# Designing a helical minibinder against a phage tail assembly chaperone

A tyrosine stood out on one helix of the target, its ring surrounded by arginine, phenylalanine and isoleucine side chains from the binder. The target was a phage tail assembly chaperone from Bacillus, and the binder was a 65-residue miniprotein. All structures and binding outcomes described here were predicted by computation rather than measured.

Target sequence: MAVIKIDLERPVQQFELGGKVFEVGYDDESLKKYEKVYLKMKNAYEKYEKLGLSATEKQMQESENKMRDLVTELIELYFGKGSFEHVYEASGKSILNVQKVATFVIKTLNEKGAADLKDKANHYLKK

Starting binder sequence: SRQEMLKRLAVYIIRFFMILAIEMYAAKKRKLLAEGEENAEEKIEEAKEEMEETLEELKEAEEEL

The two are predicted to dock like this:
Amino acid sequence: MAVIKIDLERPVQQFELGGKVFEVGYDDESLKKYEKVYLKMKNAYEKYEKLGLSATEKQMQESENKMRDLVTELIELYFGKGSFEHVYEASGKSILNVQKVATFVIKTLNEKGAADLKDKANHYLKK
Amino acid sequence: SRQEMLKRLAVYIIRFFMILAIEMYAAKKRKLLAEGEENAEEKIEEAKEEMEETLEELKEAEEEL
């Protein structure tokens, strides 16, 4: 009896940071979880935009605390539960440097999607 | 589609970090002015440059999408 093996790559991307390797999934379920966090992040930055230059010190602090919590949530969704401390330390203990990590991750995943579209377009368009 | 979702996520994440950088600068400026340090102006300018560098990097990242 012949068995035909179908071998598909898992939808994960590996990243190395601070001497540790992390897997970031981009399967449908993972993307759904990321979208929930990005909606919270969108709501958070829109709330700050409404406050603008009139924000009180208390409002500014509450906004920053919320936004920092969301960065933690995003990083741990990407790299796994408990990963934020490692990422933060590897980033030099700067939340602005942690943004570089998060930005690199999402840019990399977006480039993988863009590369797939470019390959498909080249197949259909004789160039 | 997956690709449109990834691009949308990238845009929202980038904009989130732009706002965070602006907010952190505003908070640091307020703190430095309230403390009345003699070199507050220099520290405020340094914080502003850090924010501006972050914003420039994020703008470039958004344009590459």
């Amino acid at each position: 009896m012949a068995v035909i093996k179908i071998d598909l790559e898992r939808p994960v991307q590996q990243f190395e940071l601070g001497g540790k390797v992390f897997e970031v999934g981009y399967d449908d379920e993972s993307l759904k979880k990321y979208e929930k966090v990005y909606l919270k992040m969108k709501n958070a930055y829109e709330k700050y935009e409404k406050l603008g230059l009139s924000a009180t010190e208390k409002q500014m602090q509450e906004s920053e605390n919320k936004m920092r919590d969301l960065v933690t949530e995003l990083i741990e969704l990407y790299f796994g539960k408990g990963s934020f401390e490692h990422v933060y330390e590897a980033s030099g203990k700067s939340i602005l440097n942690v943004q570089k990590v998060a930005t690199f991750v999402i840019k990399t995943l977006n480039e993988k999607g863009a590369a797939d579209l470019k390959d498909k377009a080249n197949h259909y368009l004789k160039k | 589609s997956r690709q449109e979702m990834l691009k949308r996520l990238a845009v929202y994440i980038i904009r989130f970090f732009m706002i965070l950088a602006i907010e952190m600068y505003a908070a640091k400026k307020r703190k430095l002015l309230a403390e009345g340090e003699e070199n507050a102006e220099e520290k405020i300018e340094e914080a502003k440059e850090e924010m501006e560098e972050t914003l420039e990097e994020l703008k470039e990242a958004e344009e590459e999408l």

That tyrosine, Y45, belonged to a long, mostly helical site. The binder's first helix ran from target D28 and L31, past Y38 and Y45, to the loop at A55, while its second helix touched target L96, Q99 and K107. Each candidate carried substitutions in the binder and was compared with the incumbent, the best design so far.

## Along the first helix

The first candidate combined Y12F and M24Q, and it ranked lower than the starting design. Without its hydroxyl, binder residue 12 kept target Y38 but lost K42. The more polar glutamine at 24 kept target I95 but lost L96. Either loss of packing could have been responsible.

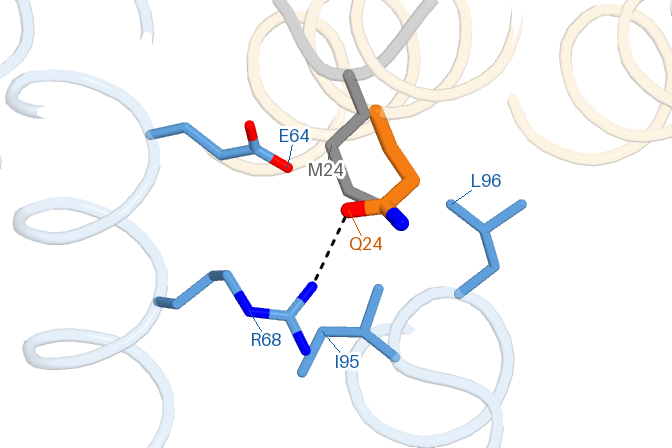
M24Q is shown with the old side chain in gray, the new one in orange, and target E64, R68, I95 and L96 in blue. These views use one predicted model apiece and draw its polar contacts as dashes; some don't hold up in repeat predictions, and the text doesn't count them.

R8F with L9R had a strongly negative predicted effect. Binder R8 had formed a salt bridge with target E35, and L9 had rested against target Y34, E35, Y38 and I106. The candidate could not be placed reliably on the target, so there were no new contacts to interpret.

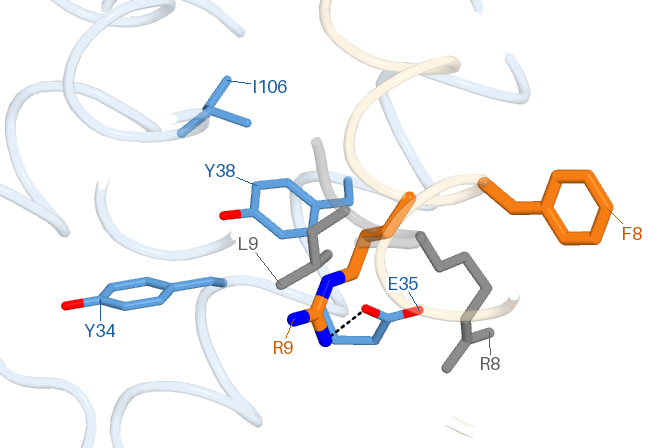
L9R and R8F are shown beside target Y34, E35, Y38 and I106.

R2N with I13L ranked higher and became the incumbent. At binder position 2, a hydrogen bond replaced the salt bridge to target D28, and contact with L31 remained. Residue 13 moved from target L74 to Y38, M41 and A102. Leucine branches farther from the backbone than isoleucine and may have fitted this nonpolar patch better, although neither substitution was tested alone.

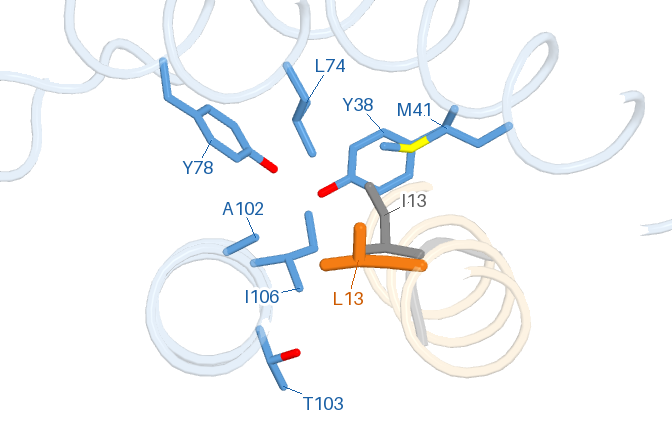
I13L is shown among target Y38, M41, L74, A102 and I106.

I19L ranked far lower. The binder's new leucine still touched target Y45, E49 and M67 but no longer reached Y48. Isomers evidently need not be interchangeable, though this modest change in contacts did not by itself explain so large a drop.

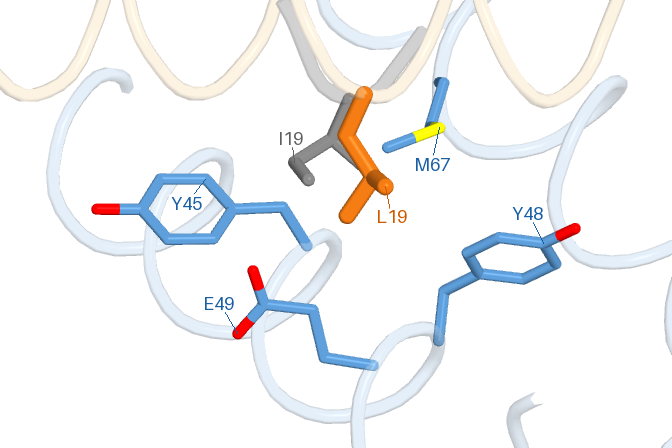
I19L is shown with target Y45, Y48, E49 and M67.

For N2F, the predicted effect was negative. The ring kept target L31 and reached G113, but could not hydrogen-bond to D28. Binder M5 also lost target L31 and E35, and binder L6 lost L109, suggesting that the bulky ring unsettled the start of the helix.

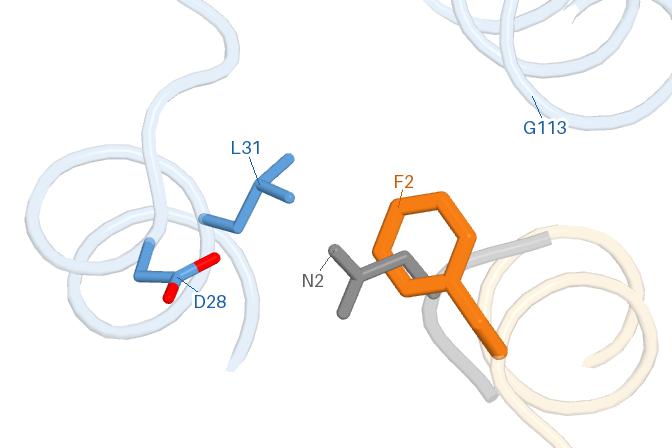
N2F is shown near target D28, L31 and G113.

## Around the target's tyrosines

Pairing I19L with T54I gave a candidate that ranked far lower. Binder residue 19 retained only target Y45 and M67, while I54, on the second helix, settled against target L96, which threonine had only grazed. Since I19L had fared similarly alone, it probably accounted for the result.

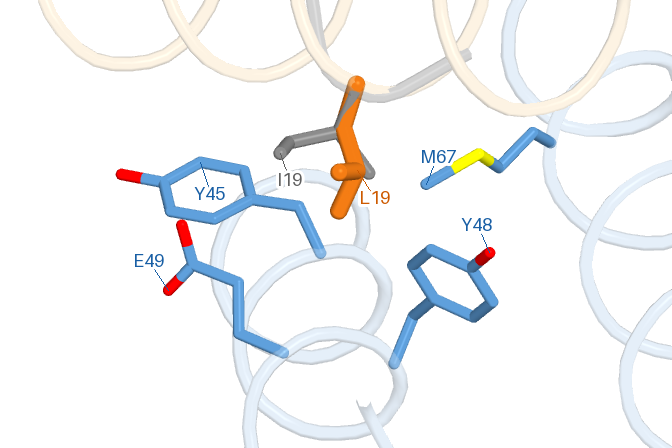
I19L is shown facing target Y45, Y48, E49 and M67.

R15G and E23D together had a strongly negative predicted effect, and no dependable arrangement of the complex emerged. Binder R15 had leaned on target Y45. E23 had lain against target Y48, S63 and E64, hydrogen-bonding to S63 and the backbone of E64. Glycine and aspartate both shorten reach and favor helices less, so either could have contributed.

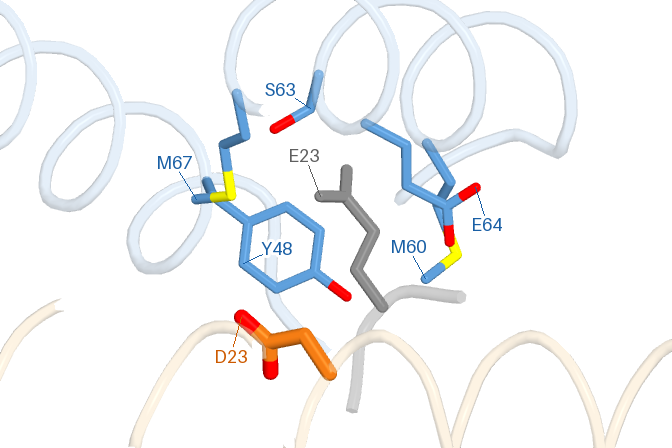
E23D is shown with target Y48, M60, S63, E64 and M67.

R15Q left the ranking about the same and was not retained. Glutamine lay against target Y45 as arginine had, which suggested that this contact did not need a positive charge.

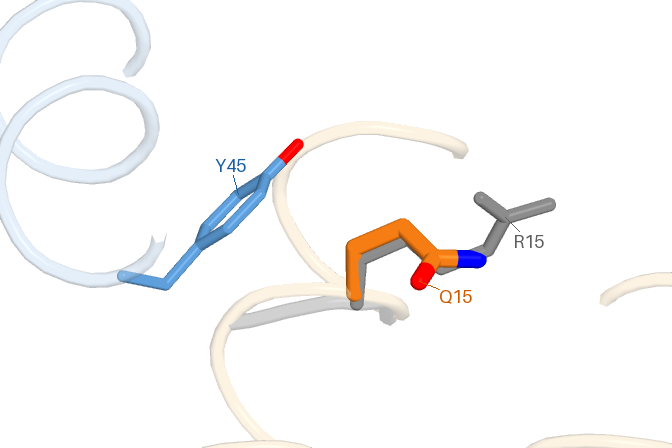
R15Q is shown next to target Y45.

The candidate with L9V and F17T ranked far lower. Binder residue 9 kept target Y38 and exchanged E35 for I106. Threonine at 17 hydrogen-bonded to target Q99 but lost V71, as did the neighboring binder F16. Two smaller, beta-branched residues may have filled the interface poorly and weakened the helix, but their effects could not be separated.

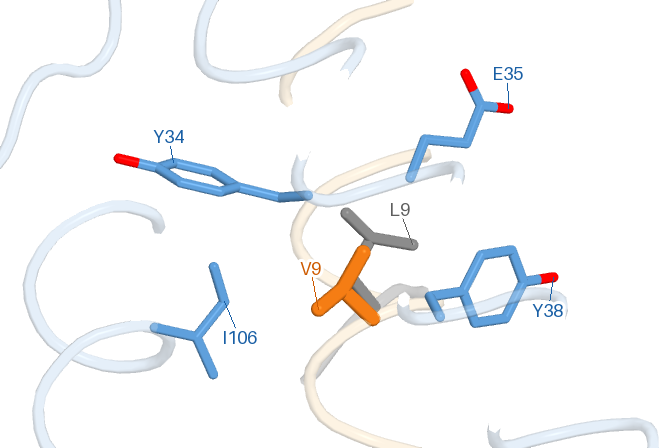
L9V is shown among target Y34, E35, Y38 and I106.

## The polar margins

M5K made little difference to the ranking, and the incumbent stayed. Methionine had touched target L31 and E35, whereas lysine kept only E35 and formed a salt bridge with it. Binder N2 also lost its hydrogen bond to target D28, so gains and losses may have cancelled.

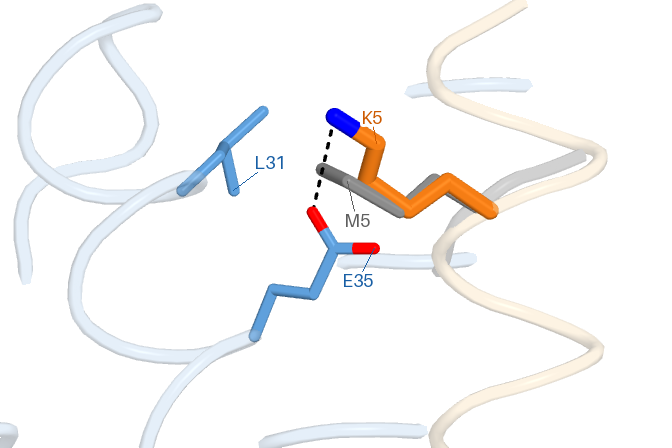
M5K is shown beside target L31 and E35.

The predicted effect of L6K with I19R was strongly negative. Binder residue 6 left target L31, L109 and N110 for a salt bridge with E35. Arginine at 19 kept target Y45 and M67, paired with E49 and hydrogen-bonded to the backbone of Y48. Binder N2 and M5 also lost target L31. The new charge pairs apparently did not repay the lost packing, as often happens where water competes for charged groups.

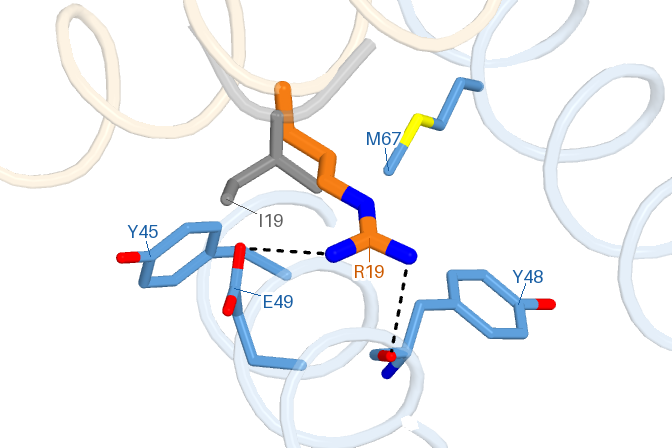
I19R is shown with target Y45, Y48, E49 and M67.

A61Q, on the second helix, ranked about level with the incumbent and was not kept. Alanine had scarcely reached target T103 and K107, while glutamine made a hydrogen bond to Q99. That bond may simply have replaced one with water.

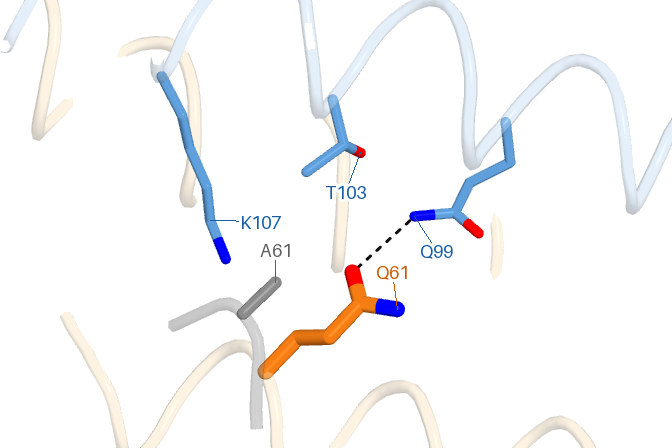
A61Q is shown near target Q99, T103 and K107.

## The patches at target Y38 and Y48

L9Q with E23L ranked higher, and both were carried forward. Binder residue 9 kept target Y38 but lost E35. Leucine at 23 gave up glutamate's hydrogen bonds, retained target Y48, S63 and E64, and added M60. A nonpolar side chain plausibly suited the tyrosine and methionine, and it also removed a negative charge from beside target E64.

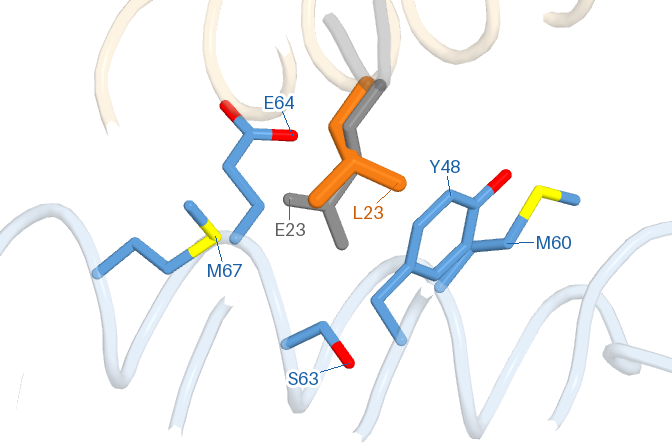
E23L is shown among target Y48, M60, S63, E64 and M67.

The reversal Q9L had an essentially neutral predicted effect, so Q9 stayed. Leucine regained target E35 alongside Y38, while binder L6 lost a backbone hydrogen bond to target N110. Because this candidate differed from the previous incumbent only by E23L, it pointed to that substitution as the source of the preceding gain.

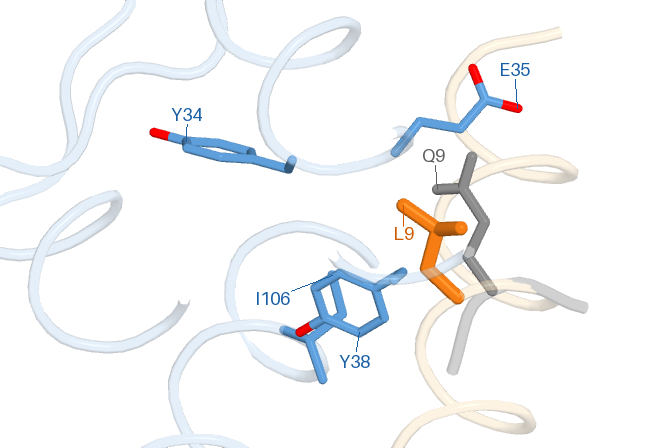
Q9L is shown with target Y34, E35, Y38 and I106.

Q9F also ranked about the same and was set aside. The ring spread across target Y34, E35, Y38 and I106, while binder L13 gained Y38 and lost I106. Broader contact at position 9 thus brought no evident gain in predicted binding.

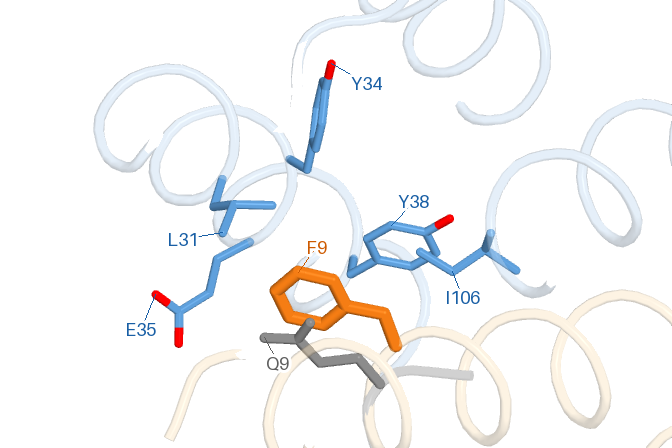
Q9F is shown beside target L31, Y34, E35, Y38 and I106.

With R15Q and I19Q, the ranking hardly moved and the incumbent remained. Both glutamines touched target Y45, and residue 19 exchanged target Y48 and M67 for E49. Losing Y48 was therefore not always costly, despite the result for I19L. Binder L23, now lying against that tyrosine, may have made position 19 more tolerant, but this was not tested directly.

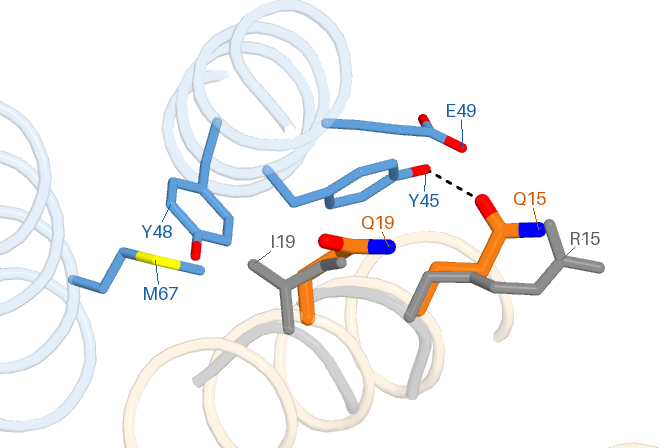
I19Q and R15Q are shown with target Y45, Y48, E49 and M67.

## Toward the ends of the first helix

A27L had a positive predicted effect and gave the new incumbent. Alanine had only brushed target E64, whereas leucine reached E57, M60 and Q61. The longer side chain probably filled unused space, extending the nonpolar contact that binder L23 made with target M60.

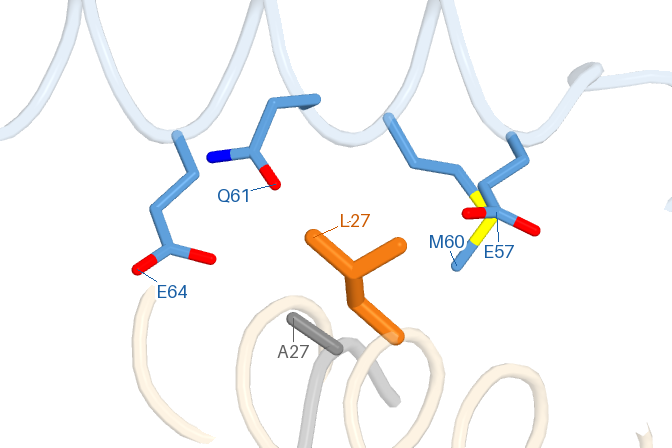
A27L is shown near target E57, M60, Q61 and E64.

L6F produced no appreciable change in rank and was not adopted. Phenylalanine stayed against target N110 but lost the backbone hydrogen bond to it, along with contacts to L31 and L109. Gains elsewhere, including binder F17 against target A102 and binder T54 against target L96, may have compensated.

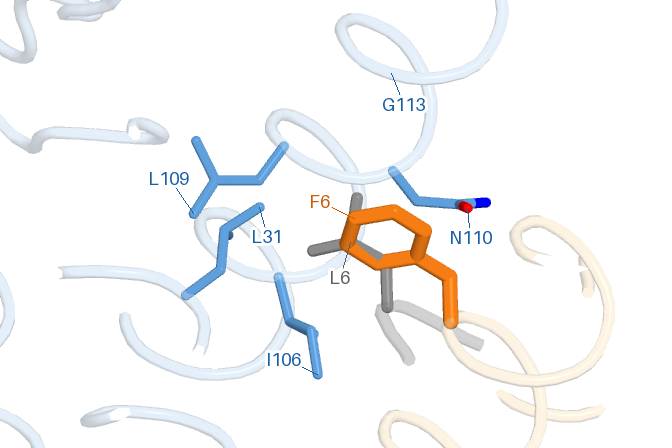
L6F is shown among target L31, I106, L109, N110 and G113.

F17L with L23P ranked far lower. Binder residue 17 kept target Q99 but lost V71, and proline at 23 touched only target Y48. Binder I19 lost target M67, and binder L27 lost M60. Proline lacks the backbone NH used in helical hydrogen bonds and could have distorted the helix, though removing the ring at 17 may also have mattered.

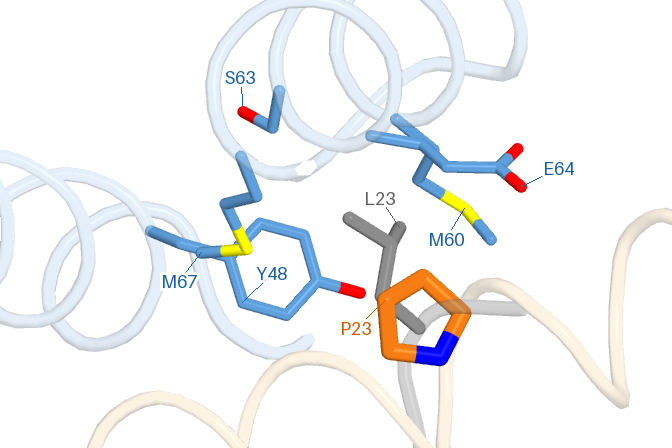
L23P is shown with target Y48, M60, S63, E64 and M67.

## The whole interface

The best design carried R2N, L9Q, I13L, E23L and A27L. It ranked far higher than the starting design, and its interface was predicted with confidence. In this model, binder Q9 also hydrogen-bonded to target E35 and the backbone of L31.

Final binder sequence: SNQEMLKRQAVYLIRFFMILAILMYALKKRKLLAEGEENAEEKIEEAKEEMEETLEELKEAEEEL

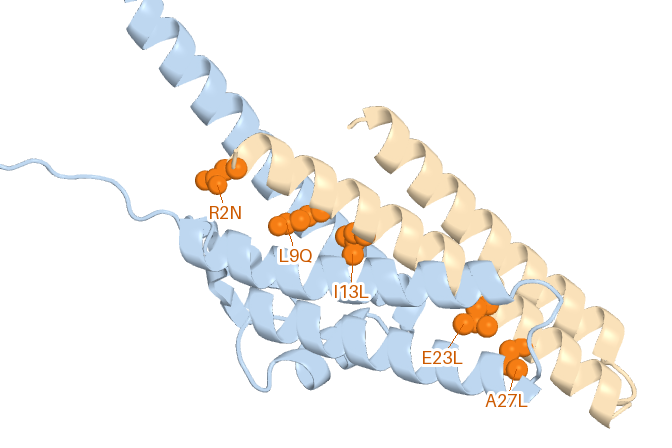
The final complex is shown with the target in pale blue, the binder in pale orange, and the side chains from R2N, L9Q, I13L, E23L and A27L as orange spheres.

The predictions favored an unbroken first helix with a long, largely nonpolar face. At its center, binder L13 met target Y38, A102 and I106; F16, which was never varied, met M41, Y45, M67, L70 and V71; and F17 met V71 and Q99. The best-supported gains came from leucines at binder positions 23 and 27, around target M60.

Elsewhere on the binder, the predictions favored a polar partner for target D28 at position 2 over an aromatic ring. Position 6 accepted leucine or phenylalanine, position 9 leucine, glutamine or phenylalanine, and position 15 arginine or glutamine. Position 19 suited isoleucine and tolerated glutamine in a design containing L23. New polar bonds from positions 5 and 61 offered no clear advantage.

The clearest substitution to avoid was I19L, at least alongside E23. The predictions also disfavored candidates with positive charges at 6, 9 or 19, smaller side chains at 17, or glycine or proline within the first helix, although each of these warnings came from paired substitutions.